Substitutions in a nanobody directed at a carrier domain-containing protein

The site on this target, a carrier domain-containing protein, posed a mixed chemical problem. Phenylalanine, leucine and tryptophan side chains lay among glutamates and polar loops, so a binder had to cover nonpolar surface while accommodating charges and exposed backbone.

Target sequence: MHAGPGTPPDRAEVLTMLAAFGQRAAETVPEELGSLELTWLIAEFEQRYGIELDLDDERFGAVRTVDDATALLRAAVLADRAGARP

Starting nanobody (VHH): EVQLVESGGGLVQAGGSLRLFCAASGFTLSDYIVAWLRQAPGKRREWVAMINPNGETKYADSVKDRFTISRDNAKNTVSLQMNSLKPEDTAIYFCAAQNIFLPPGSEEYEHWGQGTQVTVSS

A model of the two together, with the target as the first chain:
Amino acid sequence: MHAGPGTPPDRAEVLTMLAAFGQRAAETVPEELGSLELTWLIAEFEQRYGIELDLDDERFGAVRTVDDATALLRAAVLADRAGARP
Amino acid sequence: EVQLVESGGGLVQAGGSLRLFCAASGFTLSDYIVAWLRQAPGKRREWVAMINPNGETKYADSVKDRFTISRDNAKNTVSLQMNSLKPEDTAIYFCAAQNIFLPPGSEEYEHWGQGTQVTVSS
């Protein structure tokens, strides 16, 4: 399922993107994220949604789980729709 | 000692080619996803290409059809062939490896190299 611009990704969509990184089934993606996985996920999100994330090292390091990543990406989409910086 | 070391960077003219190497010592890359990433001045680190243990590859759209990632498990290396280079390819290039069997937080879960500079002049 493809989410268009302005529709925040849900957890299932985030898992699908992460599964593509490792060529894993979505149900086998671990809840904890490595930094390479997070880097991949951000790049994939930016490409699909056309939104650039401005993450410094502190914000990057705070994203440790799939739930954290989902919250980050959802907030970025909602901020972009509101004309705020994500 | 466990290390992941990049080599092959340098200065090249636009339109030229360069081949980067990523060599592992102290561990075996065969169970790892290996990726090349790059960071240009003033920009966030971005992924470029990756190769999984089965040999399947993925590329960022910006480098597709110009860059080729490949692995040589006998030499315990991964390489990135970069053709048709453009000034916007200028960056520090990093290789990184993630084990497909270990959980995050394990000491052997992921390794990062220190990077090699690629500079493309016009």
């Amino acid at each position: 399922m493809h989410a268009g611009p302005g529709t925040p990704p849900d957890r299932a969509e985030v898992l699908t993107m992460l599964a593509a990184f490792g060529q894993r089934a979505a149900e086998t993606v671990p809840e904890e994220l490595g930094s390479l996985e997070l880097t991949w996920l951000i790049a994939e999100f930016e490409q699909r949604y056309g939104i650039e994330l401005d993450l410094d090292d502190e914000r990057f390091g705070a994203v440790r789980t799939v739930d954290d990543a989902t919250a980050l990406l959802r907030a970025a989409v909602l901020a972009d729709r509101a004309g705020a910086r994500p | 000692e466990v290390q992941l070391v990049e080599s092959g960077g340098g200065l090249v003219q636009a339109g030229g080619s360069l081949r980067l190497f990523c060599a592992a010592s102290g561990f075996t890359l065969s169970d790892y996803i290996v990726a090349w990433l790059r960071q240009a001045p003033g920009k966030r680190r971005e992924w470029v290409a990756m190769i999984n243990p089965n040999g399947e590859t993925k590329y960022a759209d910006s480098v597709k059809d110009r860059f080729t990632i490949s692995r040589d498990n006998a030499k315990n290396t991964v390489s990135l062939q970069m053709n048709s280079l453009k000034p916007e390819d200028t960056a520090i290039y990093f290789c990184a490896a993630q084990n497909i069997f270990l959980p995050p937080g394990s000491e052997e879960y992921e390794h990062w190299g220190q990077g090699t500079q690629v500079t493309v002049s016009s």

All structures and binding outcomes were computed, and none was tested by experiment. Numbering runs sequentially along each chain, not by an antibody scheme, and residues belong to the binder unless marked as the target's.

Initially, Ile33 rested on target Phe21, Ala35 and Gln98 on target Leu36, and Met50 and Lys58 on target Trp40. Each variant was made from the best design so far, called the parent.

1. The variant with tyrosine in place of Met50 and leucine in place of Glu56, both in CDR2, behaved in prediction as a severely compromised binder. Met50 had lain against target Trp40, while Glu56 had no stable partner. The variant could not be placed reliably. An aromatic ring may have crowded the interface, but its effect was not separated from the leucine's.

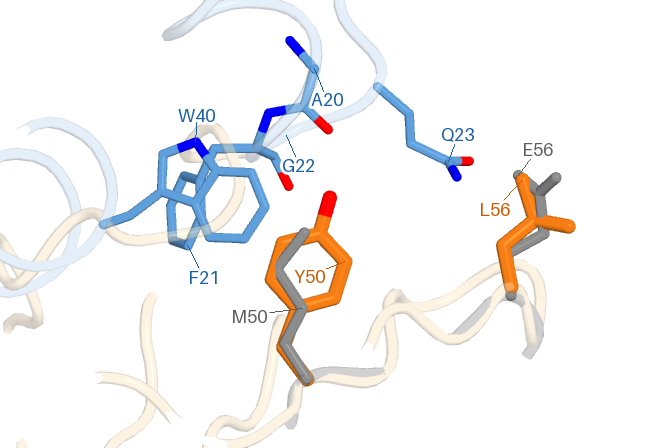
Tyr50 and Leu56 overlaid on the parent's pose near target Phe21, Gln23 and Trp40, with old side chains gray, new ones orange and target residues blue. In every panel, a dashed line is a polar contact in that particular model; the text follows the consensus of the predictions, so the two can differ.

2. Relative to the parent, histidine in place of Pro104 in CDR3 seemed to leave predicted complex formation unaffected. Proline had touched target Pro30 and Glu32. Histidine hydrogen-bonded to target Glu32 and the backbone of target Leu33, apparently an even exchange, and was not kept.

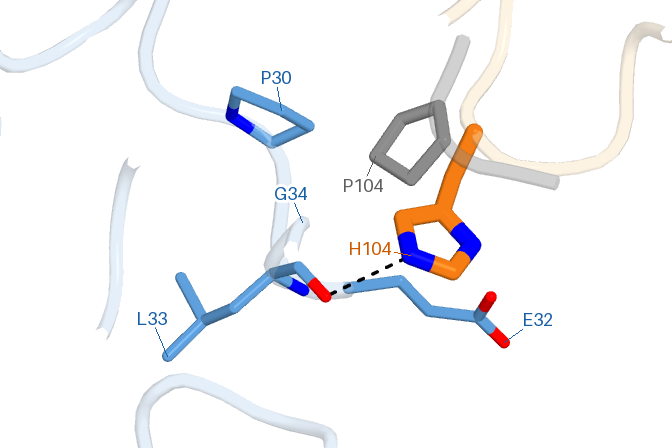
Histidine in place of Pro104, beside target Pro30, Glu32 and Leu33.

3. With lysine in place of Glu56, the binder was predicted to hold the target about as tightly as the parent did. Neither side chain made a lasting contact, which probably explained why reversing the charge mattered little. The parent was retained.

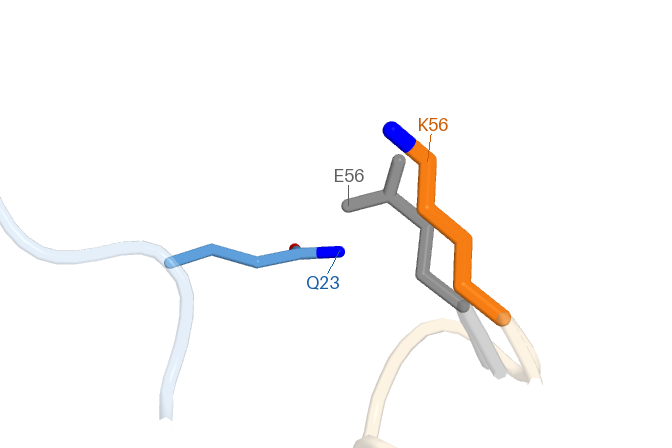
Lysine in place of Glu56, near target Gln23.

4. With histidine in place of Ile33 in CDR1 and alanine in place of Asn52 in CDR2, the modelled interface became neither stronger nor weaker. Histidine preserved the contact with target Phe21 and hydrogen-bonded to its backbone. Alanine grazed target Gln23, whereas Asn52 had lacked a regular partner. Neither substitution was carried forward.

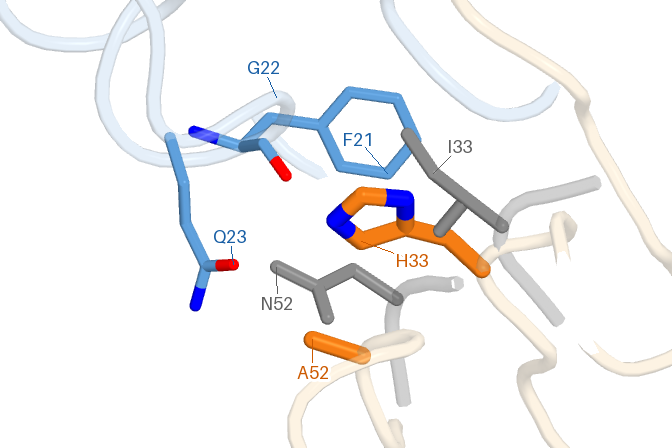
His33 and Ala52 with target Phe21, Gly22 and Gln23.

5. Valine in place of Met50 was flagged as probably indistinguishable from the parent in predicted binding. The shorter side chain still reached target Trp40 as the binder shifted, and Gln98 gained a hydrogen bond to target Glu37. A smaller nonpolar residue thus appeared tolerable, although methionine stayed.

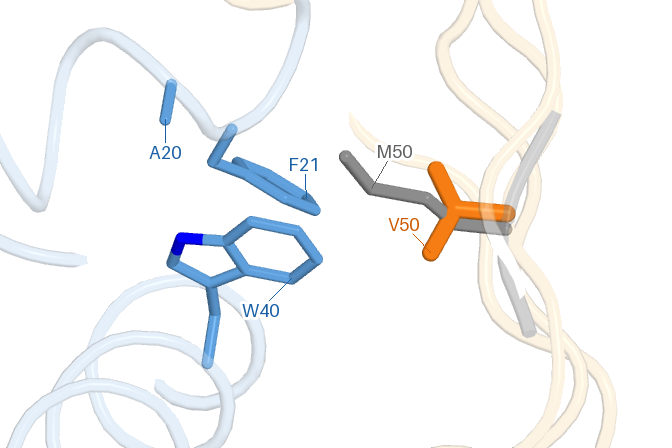
Valine in place of Met50, near target Phe21 and Trp40.

6. The variant with tryptophan in place of Met50 and leucine in place of Glu56 was modelled as a far poorer binder. No dependable arrangement emerged. As with tyrosine, a rigid ring may not have fitted where methionine met target Trp40, but Leu56 again confounded the comparison.

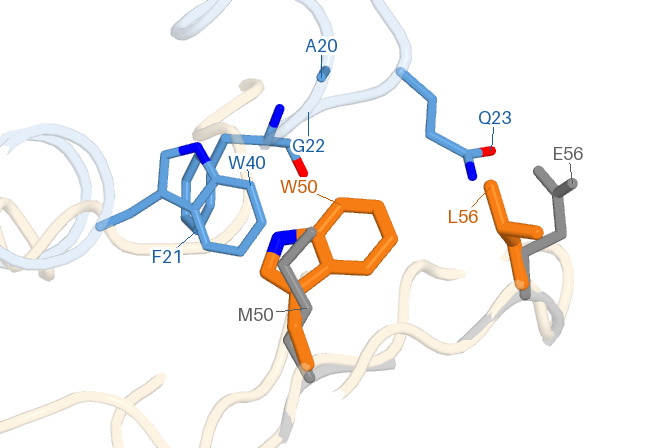
Trp50 and Leu56 overlaid on the parent's pose near target Phe21, Gln23 and Trp40.

7. Glycine in place of Asn52, aspartate in place of Glu56, glutamine in place of Pro104 and arginine in place of Tyr109 together seemed to leave predicted complex formation unchanged. In CDR3, Arg109 replaced tyrosine's hydrogen bond to target Glu37 with a salt bridge, and Gln104 still touched target Glu32. Asp56 hydrogen-bonded to target Gln23, while Gly52 remained unengaged. Lost packing on target Pro30 and Gly34 may have offset the gains, and the parent stood.

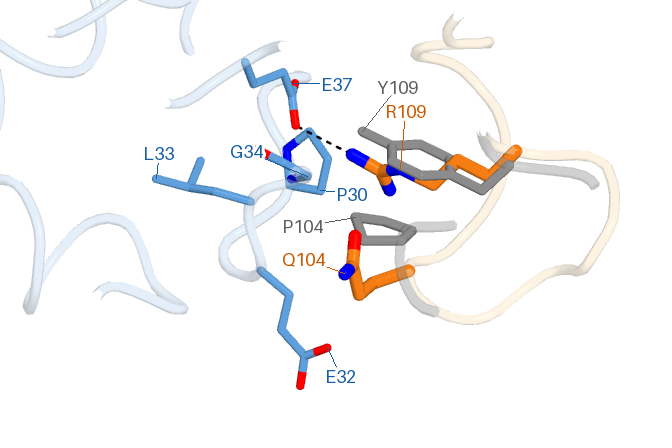
Arg109 and Gln104 with target Pro30, Glu32, Gly34 and Glu37.

8. With threonine in place of Ile33, the binder was predicted to hold the target more tightly than the parent did. Threonine, which is smaller and carries a hydroxyl, stayed against target Phe21 and hydrogen-bonded to its backbone. Asn52 gained a hydrogen bond to the backbone of target Ala20, and Asn54 one to target Gln23, suggesting that CDR2 had settled against this stretch. This variant became the parent.

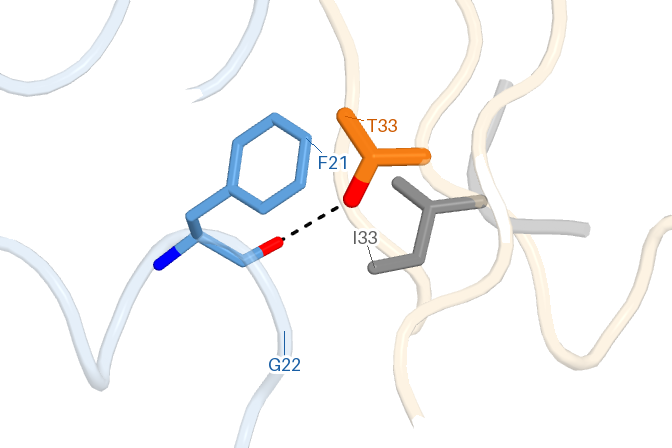
Threonine in place of Ile33, beside target Phe21 and Gly22.

9. With valine in place of Met50, serine in place of Asn52, tyrosine in place of Pro53 and valine in place of Ala96, the computed interface became weaker. Val96 in CDR3 pressed more fully on target Leu36, but the binder shifted, Val50 lacked methionine's contact with target Thr39, and Tyr53 only brushed target Gly22. Hydrogen bonds from positions 52 and 33 to the target backbone disappeared, a plausible cause of the decline.

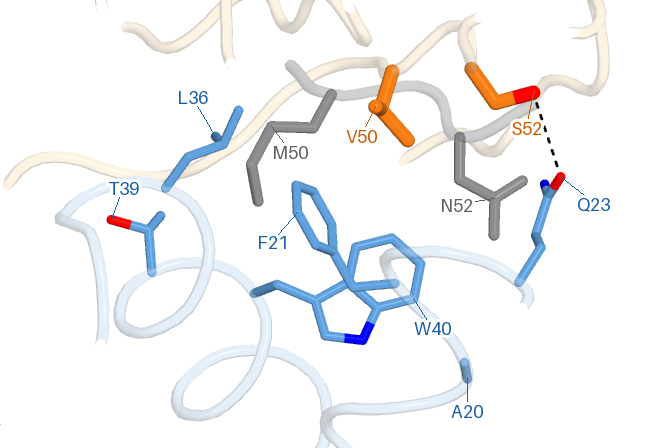
Val50 and Ser52 with target Ala20, Gln23, Thr39 and Trp40.

10. Threonine in place of Lys58, valine in place of Ile100, glycine in place of Pro103 and serine in place of Tyr109 were together predicted to give probably tighter binding. Thr58 in CDR2 gave up lysine's salt bridge to target Glu44 and only skimmed target Trp40. In CDR3, Val100 lay against target Phe21, Gly22 and Arg24, while Gly103 and Ser109 had no consistent partners. The binder repositioned, framework Arg44 formed salt bridges with target Glu46 and Glu52, and Thr33 moved its hydrogen bond to the backbone of target Gly22. No single substitution could be credited, and all four entered the new parent.

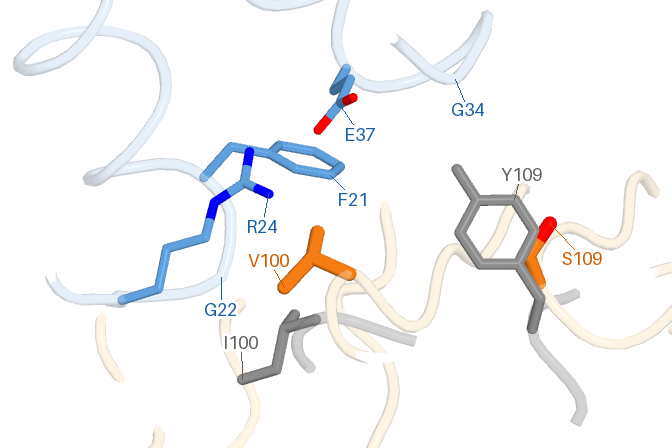
Val100 and Ser109 with target Phe21, Gly22, Arg24 and Glu37.

11. The variant with glycine in place of Ala35, valine in place of Met50, glycine in place of Asn54 and aspartate in place of Glu56 behaved in prediction as a compromised binder. Val50 and Asp56 preserved their predecessors' contacts. The glycines, however, removed side chains that had met target Leu36 and Gln23, and Thr33 lost its hydrogen bond to target Gly22. Reduced packing and greater flexibility may both have contributed.

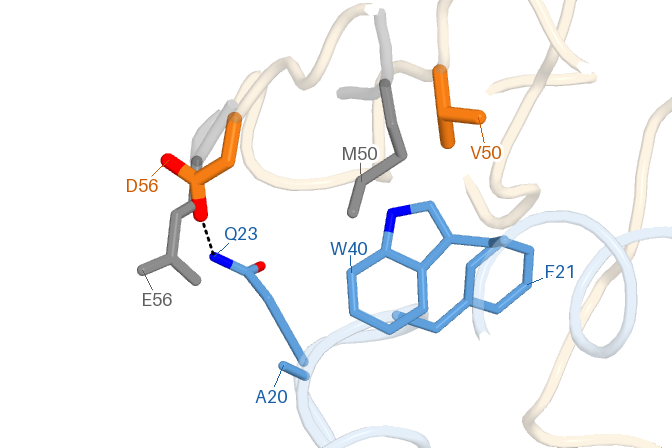
Val50 and Asp56 with target Phe21, Gln23 and Trp40.

12. Relative to the parent, leucine in place of Thr33, serine in place of Glu56, leucine in place of Val100 and aspartate in place of Ser106 seemed to disfavor complex formation in the model. Both leucines touched target Phe21 but lost contact with target Gly22. Ser56 hydrogen-bonded to target Gln23, and Asp106 found no partner. Asn52 lost its bonds to the target backbone, perhaps because the longer leucines held the loop away.

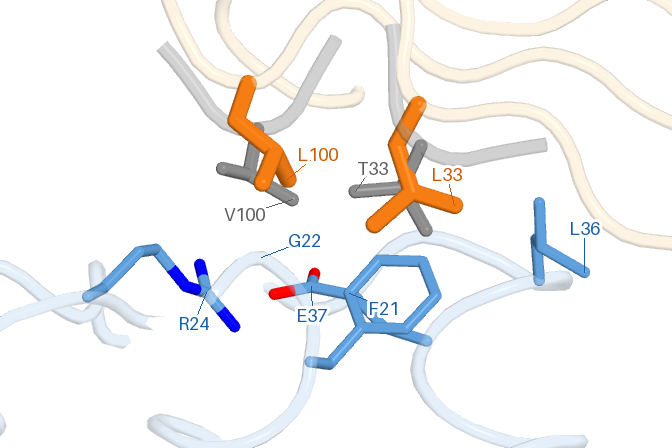
Leu33 and Leu100 with target Phe21, Gly22 and Arg24.

13. With tyrosine in place of Ala35, isoleucine in place of Met50, arginine in place of Asn54 and lysine in place of Gln98, the binder was expected to hold the target far more loosely. No credible complex was obtained, so new contacts could not explain the result. Ala35 and Gln98 had both bordered target Leu36, where a large ring or a buried charge might fit poorly.

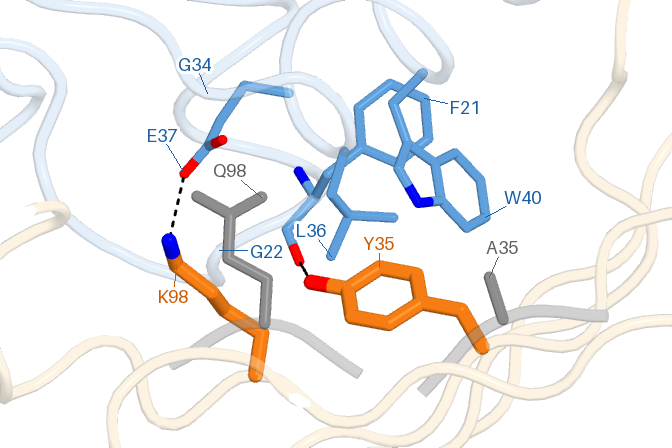
Tyr35 and Lys98 with target Phe21, Leu36 and Glu37.

14. With serine in place of Ala35, threonine in place of Met50, arginine in place of Asn54 and isoleucine in place of Pro104, the predicted interface weakened. Ser35 met target Leu36, and Ile104 extended proline's contacts to target Gly34. However, Thr50 did not reach target Trp40, Arg54 lacked asparagine's hydrogen bond to target Gln23, and Thr33 and Asn52 released the target backbone. These losses apparently outweighed the added packing.

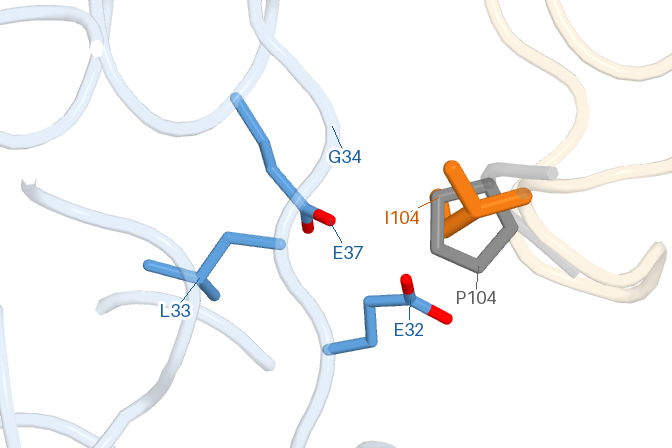
Isoleucine in place of Pro104, beside target Glu32, Leu33 and Gly34.

15. Glycine in place of Phe101 in CDR3 was flagged by the prediction as probably much looser than the parent. The ring had rested on target Arg24, and glycine offered no replacement. Hydrogen bonds from Thr33, Asn54 and Asp61 to the target also vanished, suggesting that the phenylalanine supported the interface beyond its own contact.

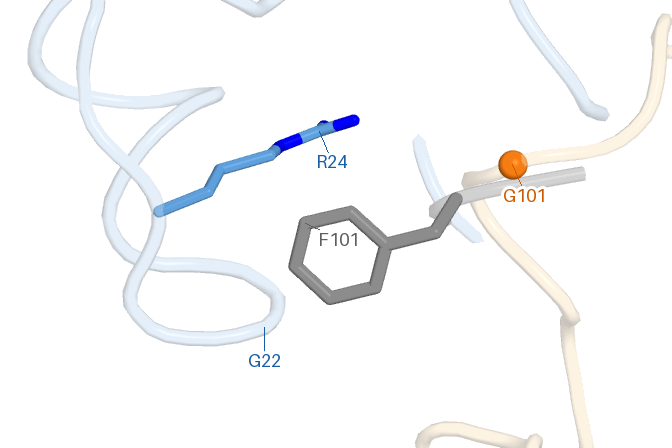
Glycine in place of Phe101, near target Gly22 and Arg24.

16. The variant with valine in place of Thr33 and serine in place of Glu56 behaved in the model as an improved binder and became the parent. Valine stayed on target Phe21 without threonine's hydrogen bond, and serine, like glutamate, only grazed target Gln23. Gln98 lost packing on target Glu37, and Glu110 a hydrogen bond to target Ser35, so the contacts did not explain the gain. A compact, branched shape may have mattered more at position 33 than a hydroxyl, although valine was not tested alone.

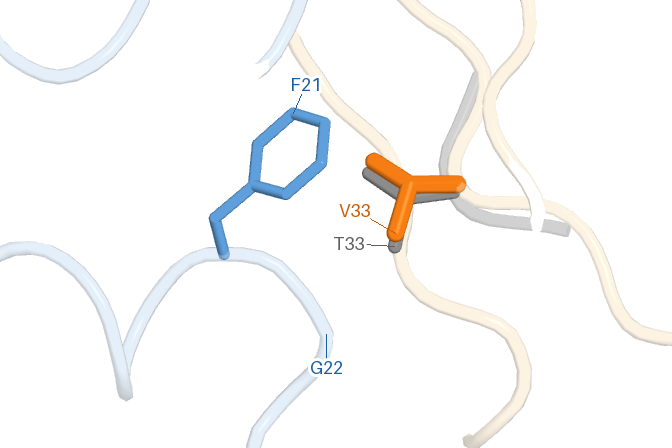
Valine in place of Thr33, beside target Phe21 and Gly22.

17. Arginine in place of Met50, leucine in place of Asn52, phenylalanine in place of Val100 and histidine in place of Glu110 were predicted to strongly disfavor complex formation. The variant had no trustworthy placement. In the parent, Met50 and Val100 had both touched target Phe21, while Asn52 and Glu110 hydrogen-bonded to the target backbone. Added bulk, altered charge or lost hydrogen bonds could each have been responsible.

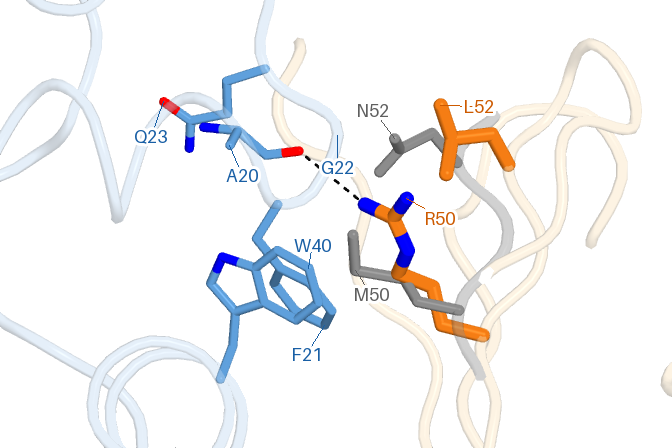
Arg50 and Leu52 with target Ala20, Phe21, Gly22 and Trp40.

18. With valine in place of Ala96 and methionine in place of Pro104, the binder was predicted to hold the target much more loosely. Val96 still touched target Leu36, but Glu110 and Trp112 no longer packed against it, possibly displaced by the larger side chain. Met104 kept contact with target Glu32 but not target Leu33, and Asn52 lost its bond to target Ala20. The two effects were not separated.

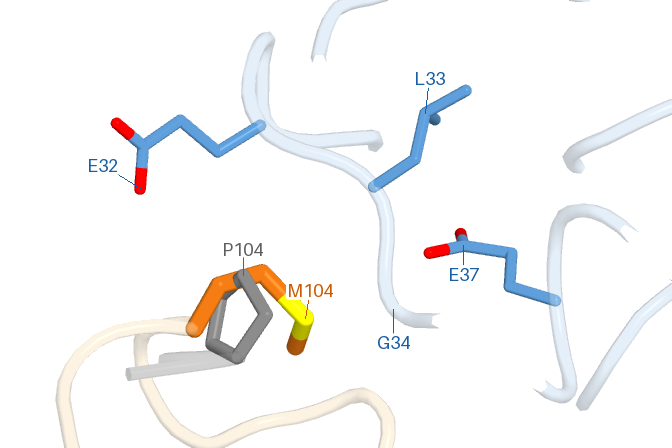
Methionine in place of Pro104, near target Glu32 and Leu33.

The best design overall was variant 16, predicted to bind far better than the starting nanobody. It carried valine in place of Ile33 and Ile100, serine in place of Glu56 and Tyr109, threonine in place of Lys58 and glycine in place of Pro103.

Final sequence: EVQLVESGGGLVQAGGSLRLFCAASGFTLSDYVVAWLRQAPGKRREWVAMINPNGSTTYADSVKDRFTISRDNAKNTVSLQMNSLKPEDTAIYFCAAQNVFLGPGSEESEHWGQGTQVTVSS

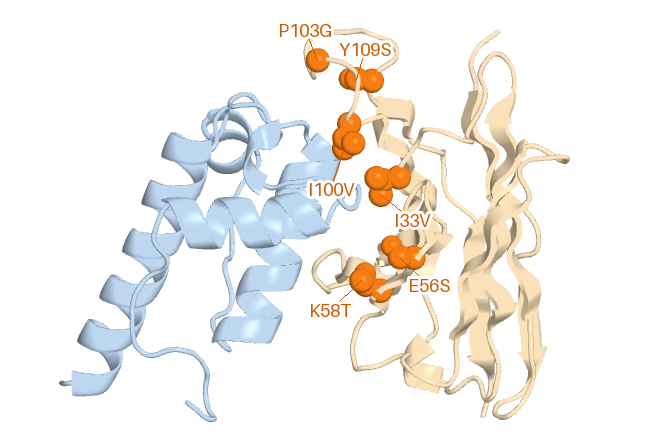
The final complex, with the target pale blue, the binder pale orange and side chains that differ from the start as orange spheres.

Overall, the predictions favored closely fitted cover for the target's hydrophobic residues: compact, branched side chains at positions 33 and 100 on target Phe21, Met50 and framework Trp47 on target Trp40, and the small Ala35 and Ala96, with Trp112, around target Leu36. At the margins, they favored keeping Asn52, Gln98 and Glu110 as polar partners for the target backbone, Arg44 opposite target Glu46 and Glu52, and the ring of Phe101. They argued most directly against glycine at position 101. Aromatic or charged residues at 50, larger residues at 35 or 96, and loss of the Asn52 hydrogen bonds were also disfavored, although that evidence came only from combined substitutions.